# Mutating an antibody Fv against a CARD domain-containing protein

A helical threonine stands out at this site, forming hydrogen bonds with two light-chain loops of the starting antibody. It belongs to the target, a CARD domain-containing protein from Elopomorpha.

Target sequence: MGSVSTDSERAGAAQLVSAQSAPAPQSAVVRFVDDHRAELIQRVTLVEPIADALKHLIQDEAYSNIRAARTSQEKMRVLYQALHSGGPVLKAAFYTALYQKEPHLVQHLGAV

Starting Fv: VH: QVQLQESGPGLVAPSQSLSITCTVSGFSFTDSNFNWVRQPPGKGLEWLGMIEYDGDPKYNSALKSRLSISKDNSKSQVFLKMNSLHTDDTARYYCARDLANVMAYWGQGTTVTVSS VL: DIVLTQSPASLSASVGETVTITCRASGNSHGHLAWYQQKQGKSPQLLVYYADFLEDGVPSRFSGSGSGTQYSLKINSLQPDDFGSYYCQHFFGTTTFGGGTKLEIK

Co-folded model of the target and the binder:
């Protein structure tokens, strides 16, 4: 919980579109975060530094649960639960933090 | 409703120091990051620096030696100090609340003129 | 530090026209680009962030696009209220603004 959420709610309101049209109007960085969930859970090691960069945007309980988890994979699963709840603005901020802390991994997966 | 309001000296002599205060209301101050941006008359926007929610400041590298950014959580205030002023520092100074690394909320700005 | 070059520096257009403003970054911004509108005598207002997210309350005739080093802001069906200056902002690592584009209504 960092701020009044009107910006994040609107950014997350990408509409379902017909199969004939362009992908739903959401940020490419949000799609990156969603599309690479499984590999990011397995490969990210600097989970606590990333969570620290996001601390102002996530609830205190979620942050504490991330720190309390035993493995990087468990920490990432908890982080992804927070991302799902926080919506597309939090996912975009996560992409920024992830790129800052794990640039080679992001580049390997196809940086936006 | 989020509000940010800058308060500064108006007129300052060259070589003196500038202090501007941003007073914030309408949201959790302690959980927020804040930016300082200036705009010389008729010119574009220039980022000066920011302060993260935990009090860690970051600065425009070209201006870093002259800048200091701090905050007071108990007063919901962010501070900008700039030393060794030049007439080129004449500008409108804005504070802005950072949301996901972008400036979603801006103050009205305060004009500072550096003149002898 | 990333340098942002906006084009054009100024632009005149009629109500109803579609205009496109571009922002070229000296290095890859990885979608970390925002657009702001500033009307005469007012504070900047966020329009678009992360290249293609439209800020809440911004009319849908505004849209952003781009990746890498090339980004654009498109304004469809230009309205009188749209004139002013437009700035792009890079916000990965360092924060920088483009030089601005002044949009004048004919």
């Amino acid at each position: 919980m960092g701020s009044v959420s009107t910006d994040s709610e609107r950014a997350g309101a990408a509409q379902l579109v017909s199969a004939q049209s362009a992908p739903a109007p959401q940020s490419a960085v949000v799609r990156f975060v969603d599309d690479h969930r499984a590999e990011l859970i397995q490969r990210v090691t600097l989970v606590e530094p990333i969570a620290d960069a996001l601390k102002h945007l996530i609830q205190d309980e979620a942050y504490s649960n991330i720190r309390a988890a035993r493995t990087s994979q468990e920490k990432m699963r908890v982080l992804y639960q927070a991302l799902h709840s926080g919506g597309p603005v939090l996912k975009a901020a996560f992409y920024t933090a992830l790129y800052q802390k794990e640039p080679h991994l992001v580049q390997h997966l196809g940086a936006v | 409703q989020v509000q940010l309001q800058e308060s500064g000296p108006g007129l300052v002599a060259p070589s003196q120091s500038l202090s501007i205060t941003c007073t914030v209301s309408g949201f959790s101050f302690t959980d927020s990051n804040f930016n300082w941006v200036r705009q010389p008359p008729g010119k574009g926007l220039e980022w000066l620096g920011m302060i993260e929610y935990d009090g860690d400041p970051k600065y425009n590298s070209a201006l870093k030696s002259r800048l200091s950014i701090s905050k007071d959580n108990s007063k919901s205030q962010v501070f900008l100090k700039m030393n060794s002023l030049h007439t080129d520092d004449t500008a409108r100074y804005y504070c802005a609340r950072d949301l996901a690394n972008v400036m979603a909320y801006w103050g009205q700005g305060t004009t500072v003129t550096v003149s002898s | 530090d990333i340098v942002l070059t906006q084009s054009p520096a100024s632009l005149s257009a009629s109500v109803g026209e579609t205009v496109t403003i571009t922002c070229r970054a000296s290095g890859n911004s990885h979608g970390h680009l925002a657009w702001y509108q500033q009307k005469q005598g007012k504070s900047p207002q966020l329009l678009v962030y992360y290249a293609d997210f439209l800020e809440d309350g911004v009319p849908s005739r505004f849209s952003g696009s781009g990746s890498g080093t090339q980004y654009s802001l498109k304004i469809n069906s230009l309205q009188p209220d749209d004139f002013g200056s437009y700035y792009c902002q890079h916000f990965f690592g360092t924060t920088t603004f483009g030089g601005g584009t002044k949009l004048e209504i004919k």

All structures and changes in binding here come from computation, not experiment. Numbering runs sequentially along each chain. Antibody residues are labelled heavy or light, and unlabelled residues are the target's. Each candidate is built on and compared with the baseline, the best design so far.

## Tyrosine in place of heavy Arg97

Heavy Arg97, in CDR-H3, only grazes target Val4. With tyrosine here, the candidate ranks about level with the baseline, and arginine stays. The ring finds no lasting contact, and the shifted pose takes heavy Tyr53 off His56. Neither side chain seems to offer the target much.

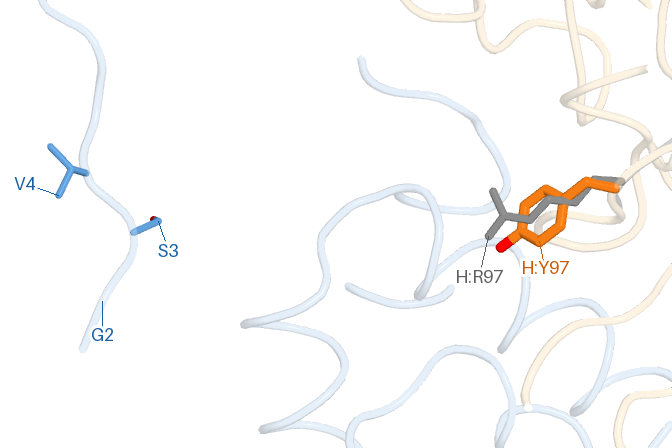
Tyrosine (orange) in place of heavy Arg97 (gray), with target Gly2, Ser3 and Val4 (blue). Only one of the repeated predictions is pictured each time, with dashes for its possible hydrogen bonds; the text follows the consensus of the predictions, so the two can differ.

## Asparagine in place of heavy Asp31

Heavy Asp31, in CDR-H1, brushes His56, and asparagine keeps its shape without the charge. The mutation is predicted to improve binding greatly and enters the baseline. Asparagine still only brushes His56, but the pose moves, bringing heavy Leu99 against Val89 and light Phe53 against Ala92. Removing the charge may let the Fv settle better on this nonpolar patch.

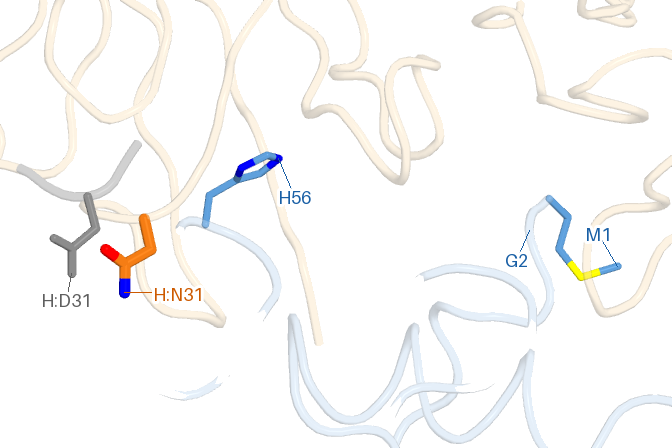
Asparagine in place of heavy Asp31, with target Met1, Gly2 and His56.

## Tryptophan in place of heavy Phe27

Heavy Phe27, in CDR-H1, has no stable contact with the target. Tryptophan scores about the same and is not kept. It makes no lasting contact either, so the larger ring appears to be merely tolerated.

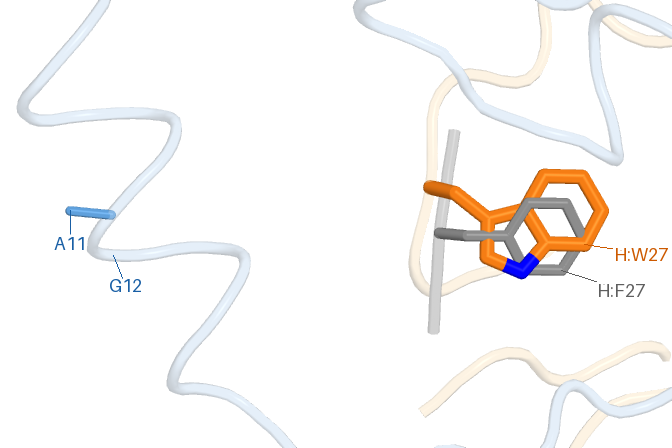
Tryptophan in place of heavy Phe27, with target Ala11 and Gly12.

## Proline in place of light Tyr50

Light Tyr50, in CDR-L2, lies against Val29, Ala92 and Thr96, hydrogen-bonding to Thr96 and the Ala92 backbone. The proline candidate ranks lower. Proline touches Val29, Pro88 and Ala92, and its backbone bonds to Ser27, but the pose shifts and light His32 stops packing against Thr96. The new contacts probably repay only part of what tyrosine's hydrogen bonds provide.

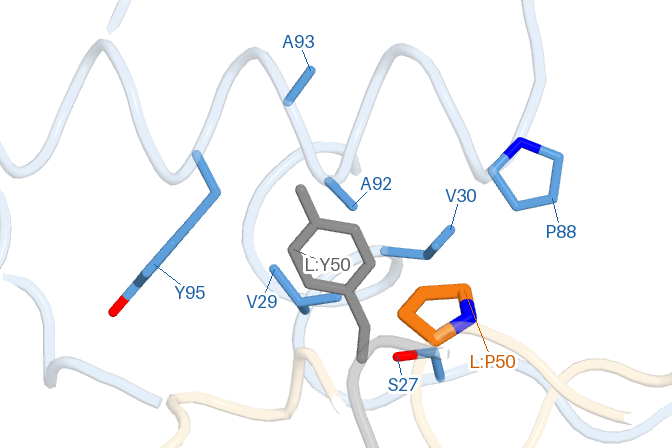
Proline in place of light Tyr50, with target Ser27, Val29, Pro88 and Ala92.

## Asparagine in place of heavy Phe27

A small polar side chain replaces heavy Phe27, which has no steady partner on the target. This is expected to reduce affinity. Asparagine also finds no partner, while the altered pose costs heavy Tyr53 its His56 contact and light Asp52 its hydrogen bond to Ser27. Since tryptophan is tolerated, a bulky ring may support the loop from within.

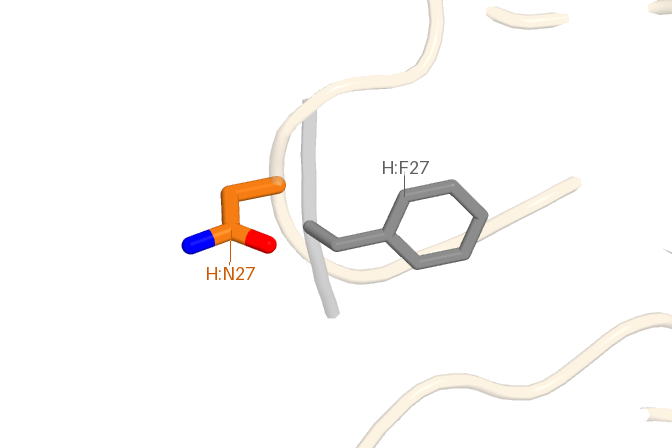
Asparagine in place of heavy Phe27, with the old binder laid onto the new pose and no target residue near enough to draw.

## Tyrosine in place of light Phe53

Light Phe53, in CDR-L2, covers Ser27, Val30, Pro88, Val89 and Ala92. Tyrosine adds only a hydroxyl. The candidate scores far below the baseline. Of the ring's contacts, only Pro88 survives the shift in pose, and light Tyr50 leaves Val29. This largely nonpolar patch probably has neither room nor a partner for a buried hydroxyl.

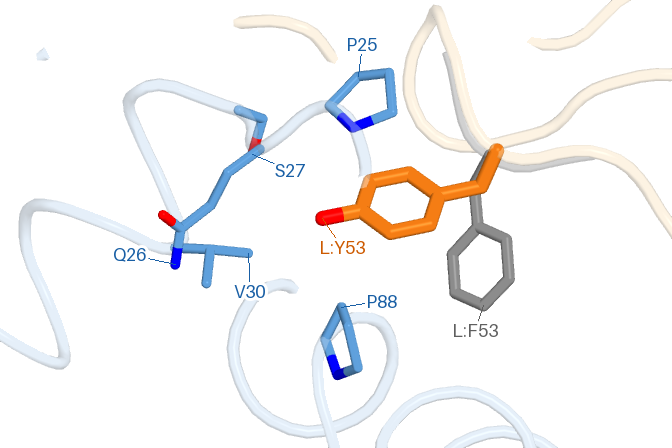
Tyrosine in place of light Phe53, with target Ser27, Val30 and Pro88 and the old binder laid onto the new pose.

## Phenylalanine in place of light Tyr50

This mutation removes the hydroxyl from light Tyr50, which bonds to Thr96 and the Ala92 backbone. It is predicted to impair binding severely. The ring keeps only Ala92, and as the pose moves, light His30 loses its bond to Tyr99. Both replacements at this position point to the hydroxyl as an anchor, with proline perhaps suffering less because it finds other contacts.

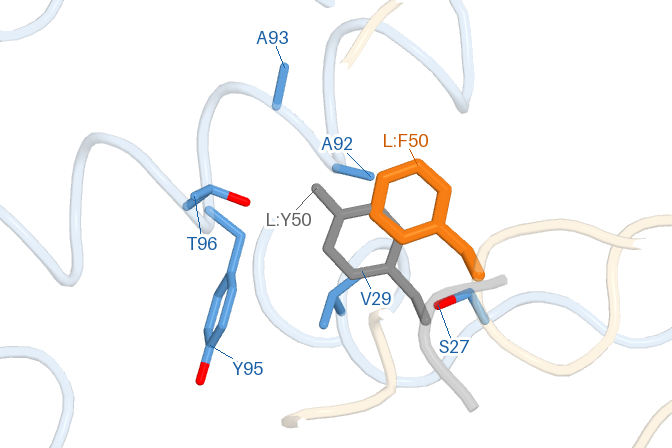
Phenylalanine in place of light Tyr50, with target Val29, Ala92 and Thr96.

## Asparagine in place of light Phe92

Light Phe92, in CDR-L3, rests against Tyr99 and Gln100. Asparagine ranks higher and is carried forward. Its amide hydrogen-bonds to Gln100. In the adjusted pose, heavy Ala100 meets Ala93, light His32 reaches Tyr99, and light His30 trades its bond to Tyr99 for one from its backbone to Tyr95. A smaller side chain may let the neighbouring loops fit more closely.

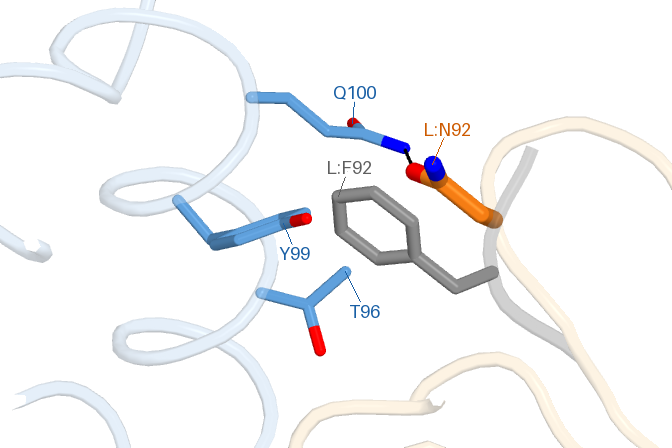
Asparagine in place of light Phe92, with target Thr96, Tyr99 and Gln100.

## Glutamate in place of light Asp52

Light Asp52, in CDR-L2, sits against Ser27 and hydrogen-bonds to it and to the Ala28 backbone. Glutamate carries the same charge one carbon farther out. A large drop in affinity is expected. No reliable pose emerges, so new contacts cannot be read, though the longer chain may overshoot aspartate's partners.

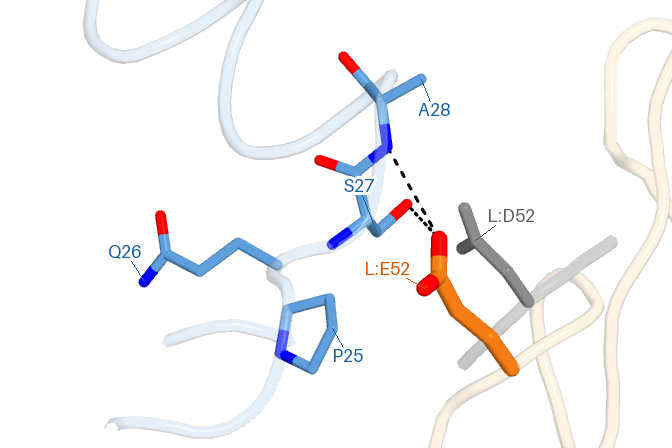
Glutamate in place of light Asp52, with target Pro25, Gln26, Ser27 and Ala28.

## Threonine in place of light Asp52

Threonine offers a neutral, branched side chain where light Asp52 bonds to Ser27 and Ala28. The candidate ranks much lower. Threonine only skims Pro25 and Ser27, and the displaced pose separates heavy Leu99 from Val89 and heavy Ala100 from Ala93. One hydroxyl apparently cannot stand in for the carboxylate.

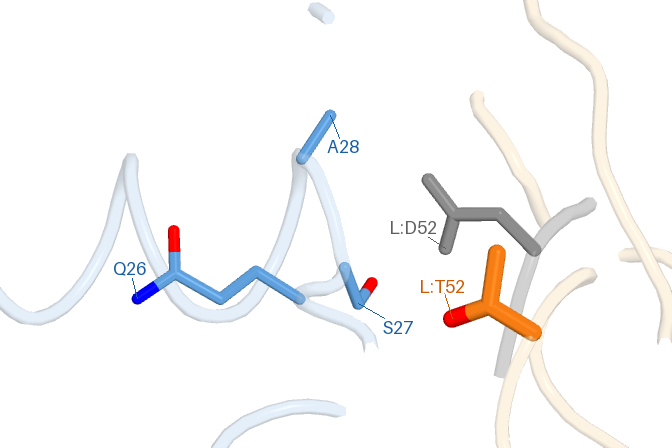
Threonine in place of light Asp52, with target Gln26, Ser27 and Ala28.

## Phenylalanine in place of light His32

Light His32, in CDR-L1, nestles among Tyr95, Thr96 and Tyr99 and hydrogen-bonds to Thr96. Phenylalanine is predicted to impair binding sharply. It still touches Tyr95 and Thr96, but the hydrogen bond and the Tyr99 contact disappear as the pose shifts. The position seems to need a compact ring with a polar nitrogen.

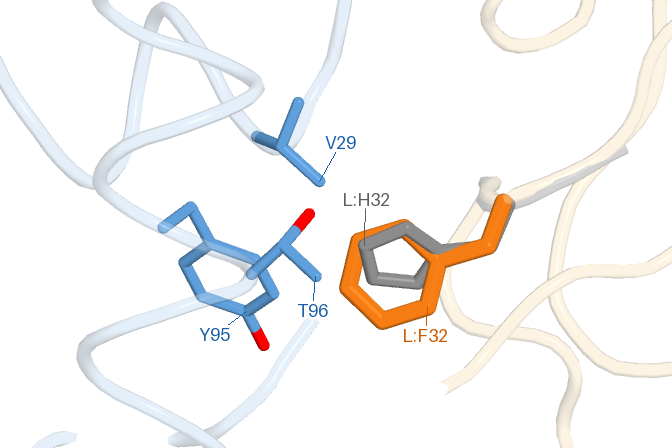
Phenylalanine in place of light His32, with target Val29, Tyr95 and Thr96 and the old binder laid onto the new pose.

## Leucine in place of light Asn92

Light Asn92 hydrogen-bonds to Gln100, which the similarly sized leucine side chain cannot do. The two score about equally, so asparagine remains. Leucine leans on Tyr99 instead, and several heavy-chain contacts rearrange. This suggests that the earlier gain owes more to shedding phenylalanine's bulk than to the Gln100 bond.

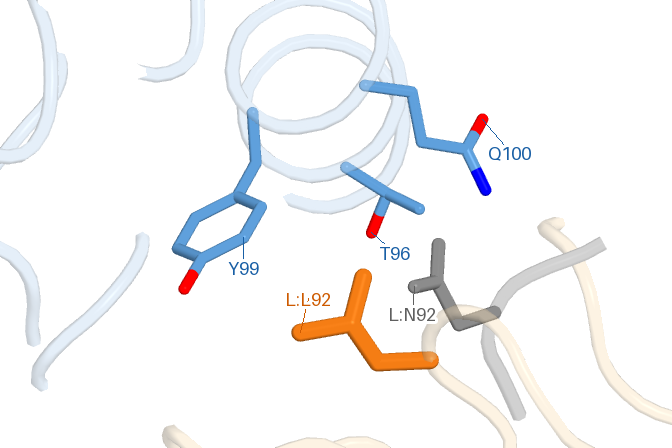
Leucine in place of light Asn92, with target Thr96, Tyr99 and Gln100.

## Asparagine in place of light Asp52

Asparagine preserves the shape of light Asp52, the partner of Ser27 and Ala28, while removing its charge. The result falls far below the baseline. Both hydrogen bonds vanish in a shifted pose, leaving faint contact with Pro25 and Ser27. Taken with glutamate and threonine, this implies that both the carboxylate and its short reach matter.

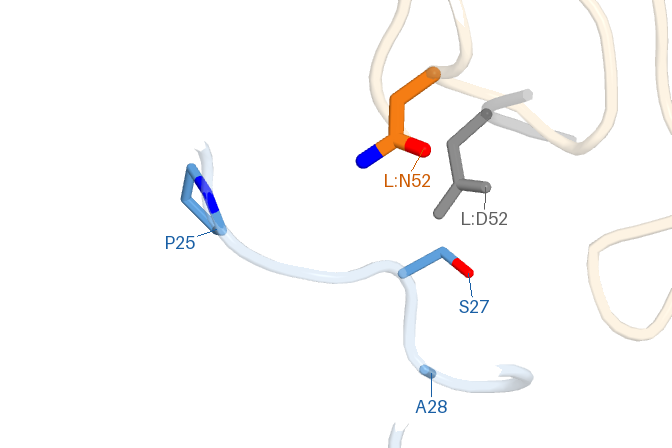
Asparagine in place of light Asp52, with target Pro25, Ser27 and Ala28.

## Leucine in place of light Phe91

Light Phe91, in CDR-L3, makes only glancing contact with Thr96. Leucine is expected to reduce affinity greatly. The complex has no dependable pose, and so slight a contact does not explain the loss. The ring may brace the surrounding antibody loops.

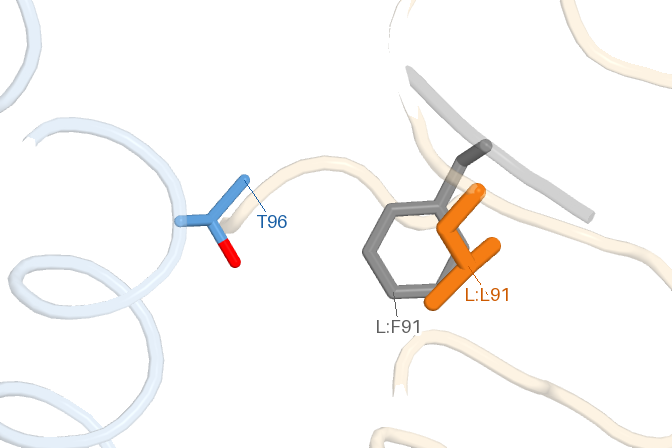
Leucine in place of light Phe91, with target Thr96.

## Tyrosine in place of light His32

Tyrosine brings a longer hydrogen-bonding side chain to where light His32 meets Tyr95, Thr96 and Tyr99. This candidate ranks far lower. Its placement is too uncertain to assign contacts. As with phenylalanine, a six-membered ring probably fits poorly, and the hydroxyl may lie too far out to replace histidine's bond.

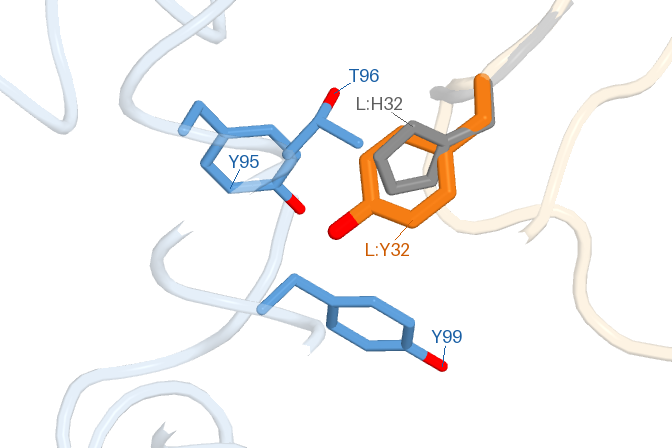
Tyrosine in place of light His32, with target Tyr95, Thr96 and Tyr99 and the variant laid onto the earlier design's pose.

## Phenylalanine in place of heavy Asn101

Heavy Asn101, in CDR-H3, touches only Thr96. Phenylalanine is predicted to improve binding and joins the baseline. Its ring spans Ala93, Thr96 and Ala97, where the small alanines likely leave a nonpolar shelf on the helix. Elsewhere, heavy Asn31 settles against Lys55 and His56, while heavy Tyr53 exchanges its bond to the target's Asp52 backbone for packing against that residue.

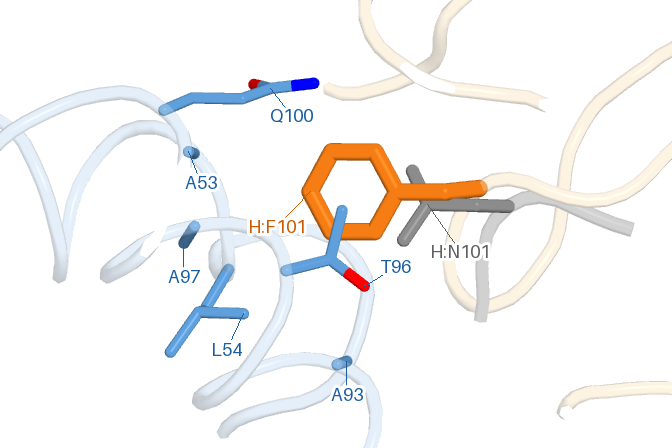
Phenylalanine in place of heavy Asn101, with target Ala93, Thr96 and Ala97.

## Asparagine in place of heavy Ala100

Heavy Ala100, in CDR-H3, now hydrogen-bonds through its backbone to His56. With asparagine, the design scores far below the baseline. That bond is lost, the new residue scarcely reaches Val89 and Ala93, and heavy Tyr53 comes away from target Asp52 and Ala53. The larger, polar side chain probably pushes the loop out of position.

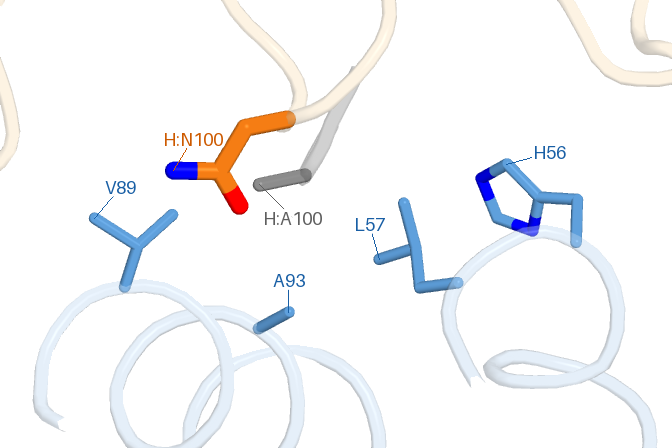
Asparagine in place of heavy Ala100, with target His56, Leu57, Val89 and Ala93.

## The resulting design

The best design carries asparagine in place of heavy Asp31, asparagine in place of light Phe92 and phenylalanine in place of heavy Asn101. It ranks far higher than the starting Fv, and its interface is modelled with confidence.

Final Fv: VH: QVQLQESGPGLVAPSQSLSITCTVSGFSFTNSNFNWVRQPPGKGLEWLGMIEYDGDPKYNSALKSRLSISKDNSKSQVFLKMNSLHTDDTARYYCARDLAFVMAYWGQGTTVTVSS VL: DIVLTQSPASLSASVGETVTITCRASGNSHGHLAWYQQKQGKSPQLLVYYADFLEDGVPSRFSGSGSGTQYSLKINSLQPDDFGSYYCQHFNGTTTFGGGTKLEIK

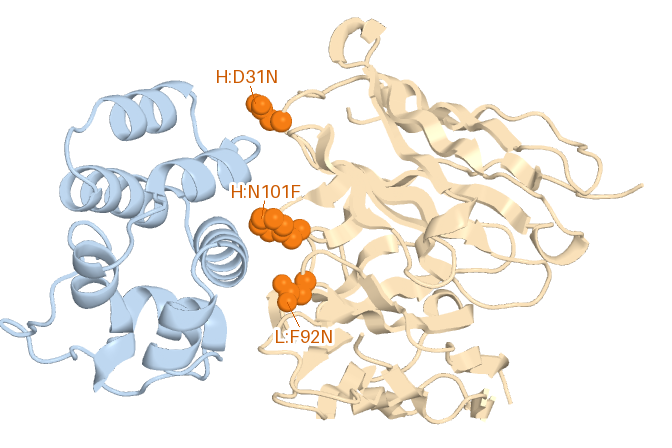
The whole final complex, with the target pale blue, the binder pale orange and the side chains that differ from the start as orange spheres.

## What this target wants from a binder

The predictions favor a precise light-chain grip around target Thr96, with histidine at light 32 and tyrosine at light 50 both hydrogen-bonding to it. Nearby, they favor a short carboxylate at light 52 for Ser27 and a plain phenyl ring at light 53 for the patch formed by Val29, Val30, Pro88, Val89 and Ala92. Even close chemical relatives at these four positions bring large predicted losses.

Around that core, the preference is for neutral asparagine at heavy 31 beside Lys55 and His56, an aromatic ring at heavy 101 over Ala93 and Ala97, and a mid-sized side chain, polar or not, at light 92. The predictions argue against swapping the small heavy Ala100 for a larger polar residue, and against removing the rings at heavy 27 and light 91, which appear to matter despite having little or no contact with the target.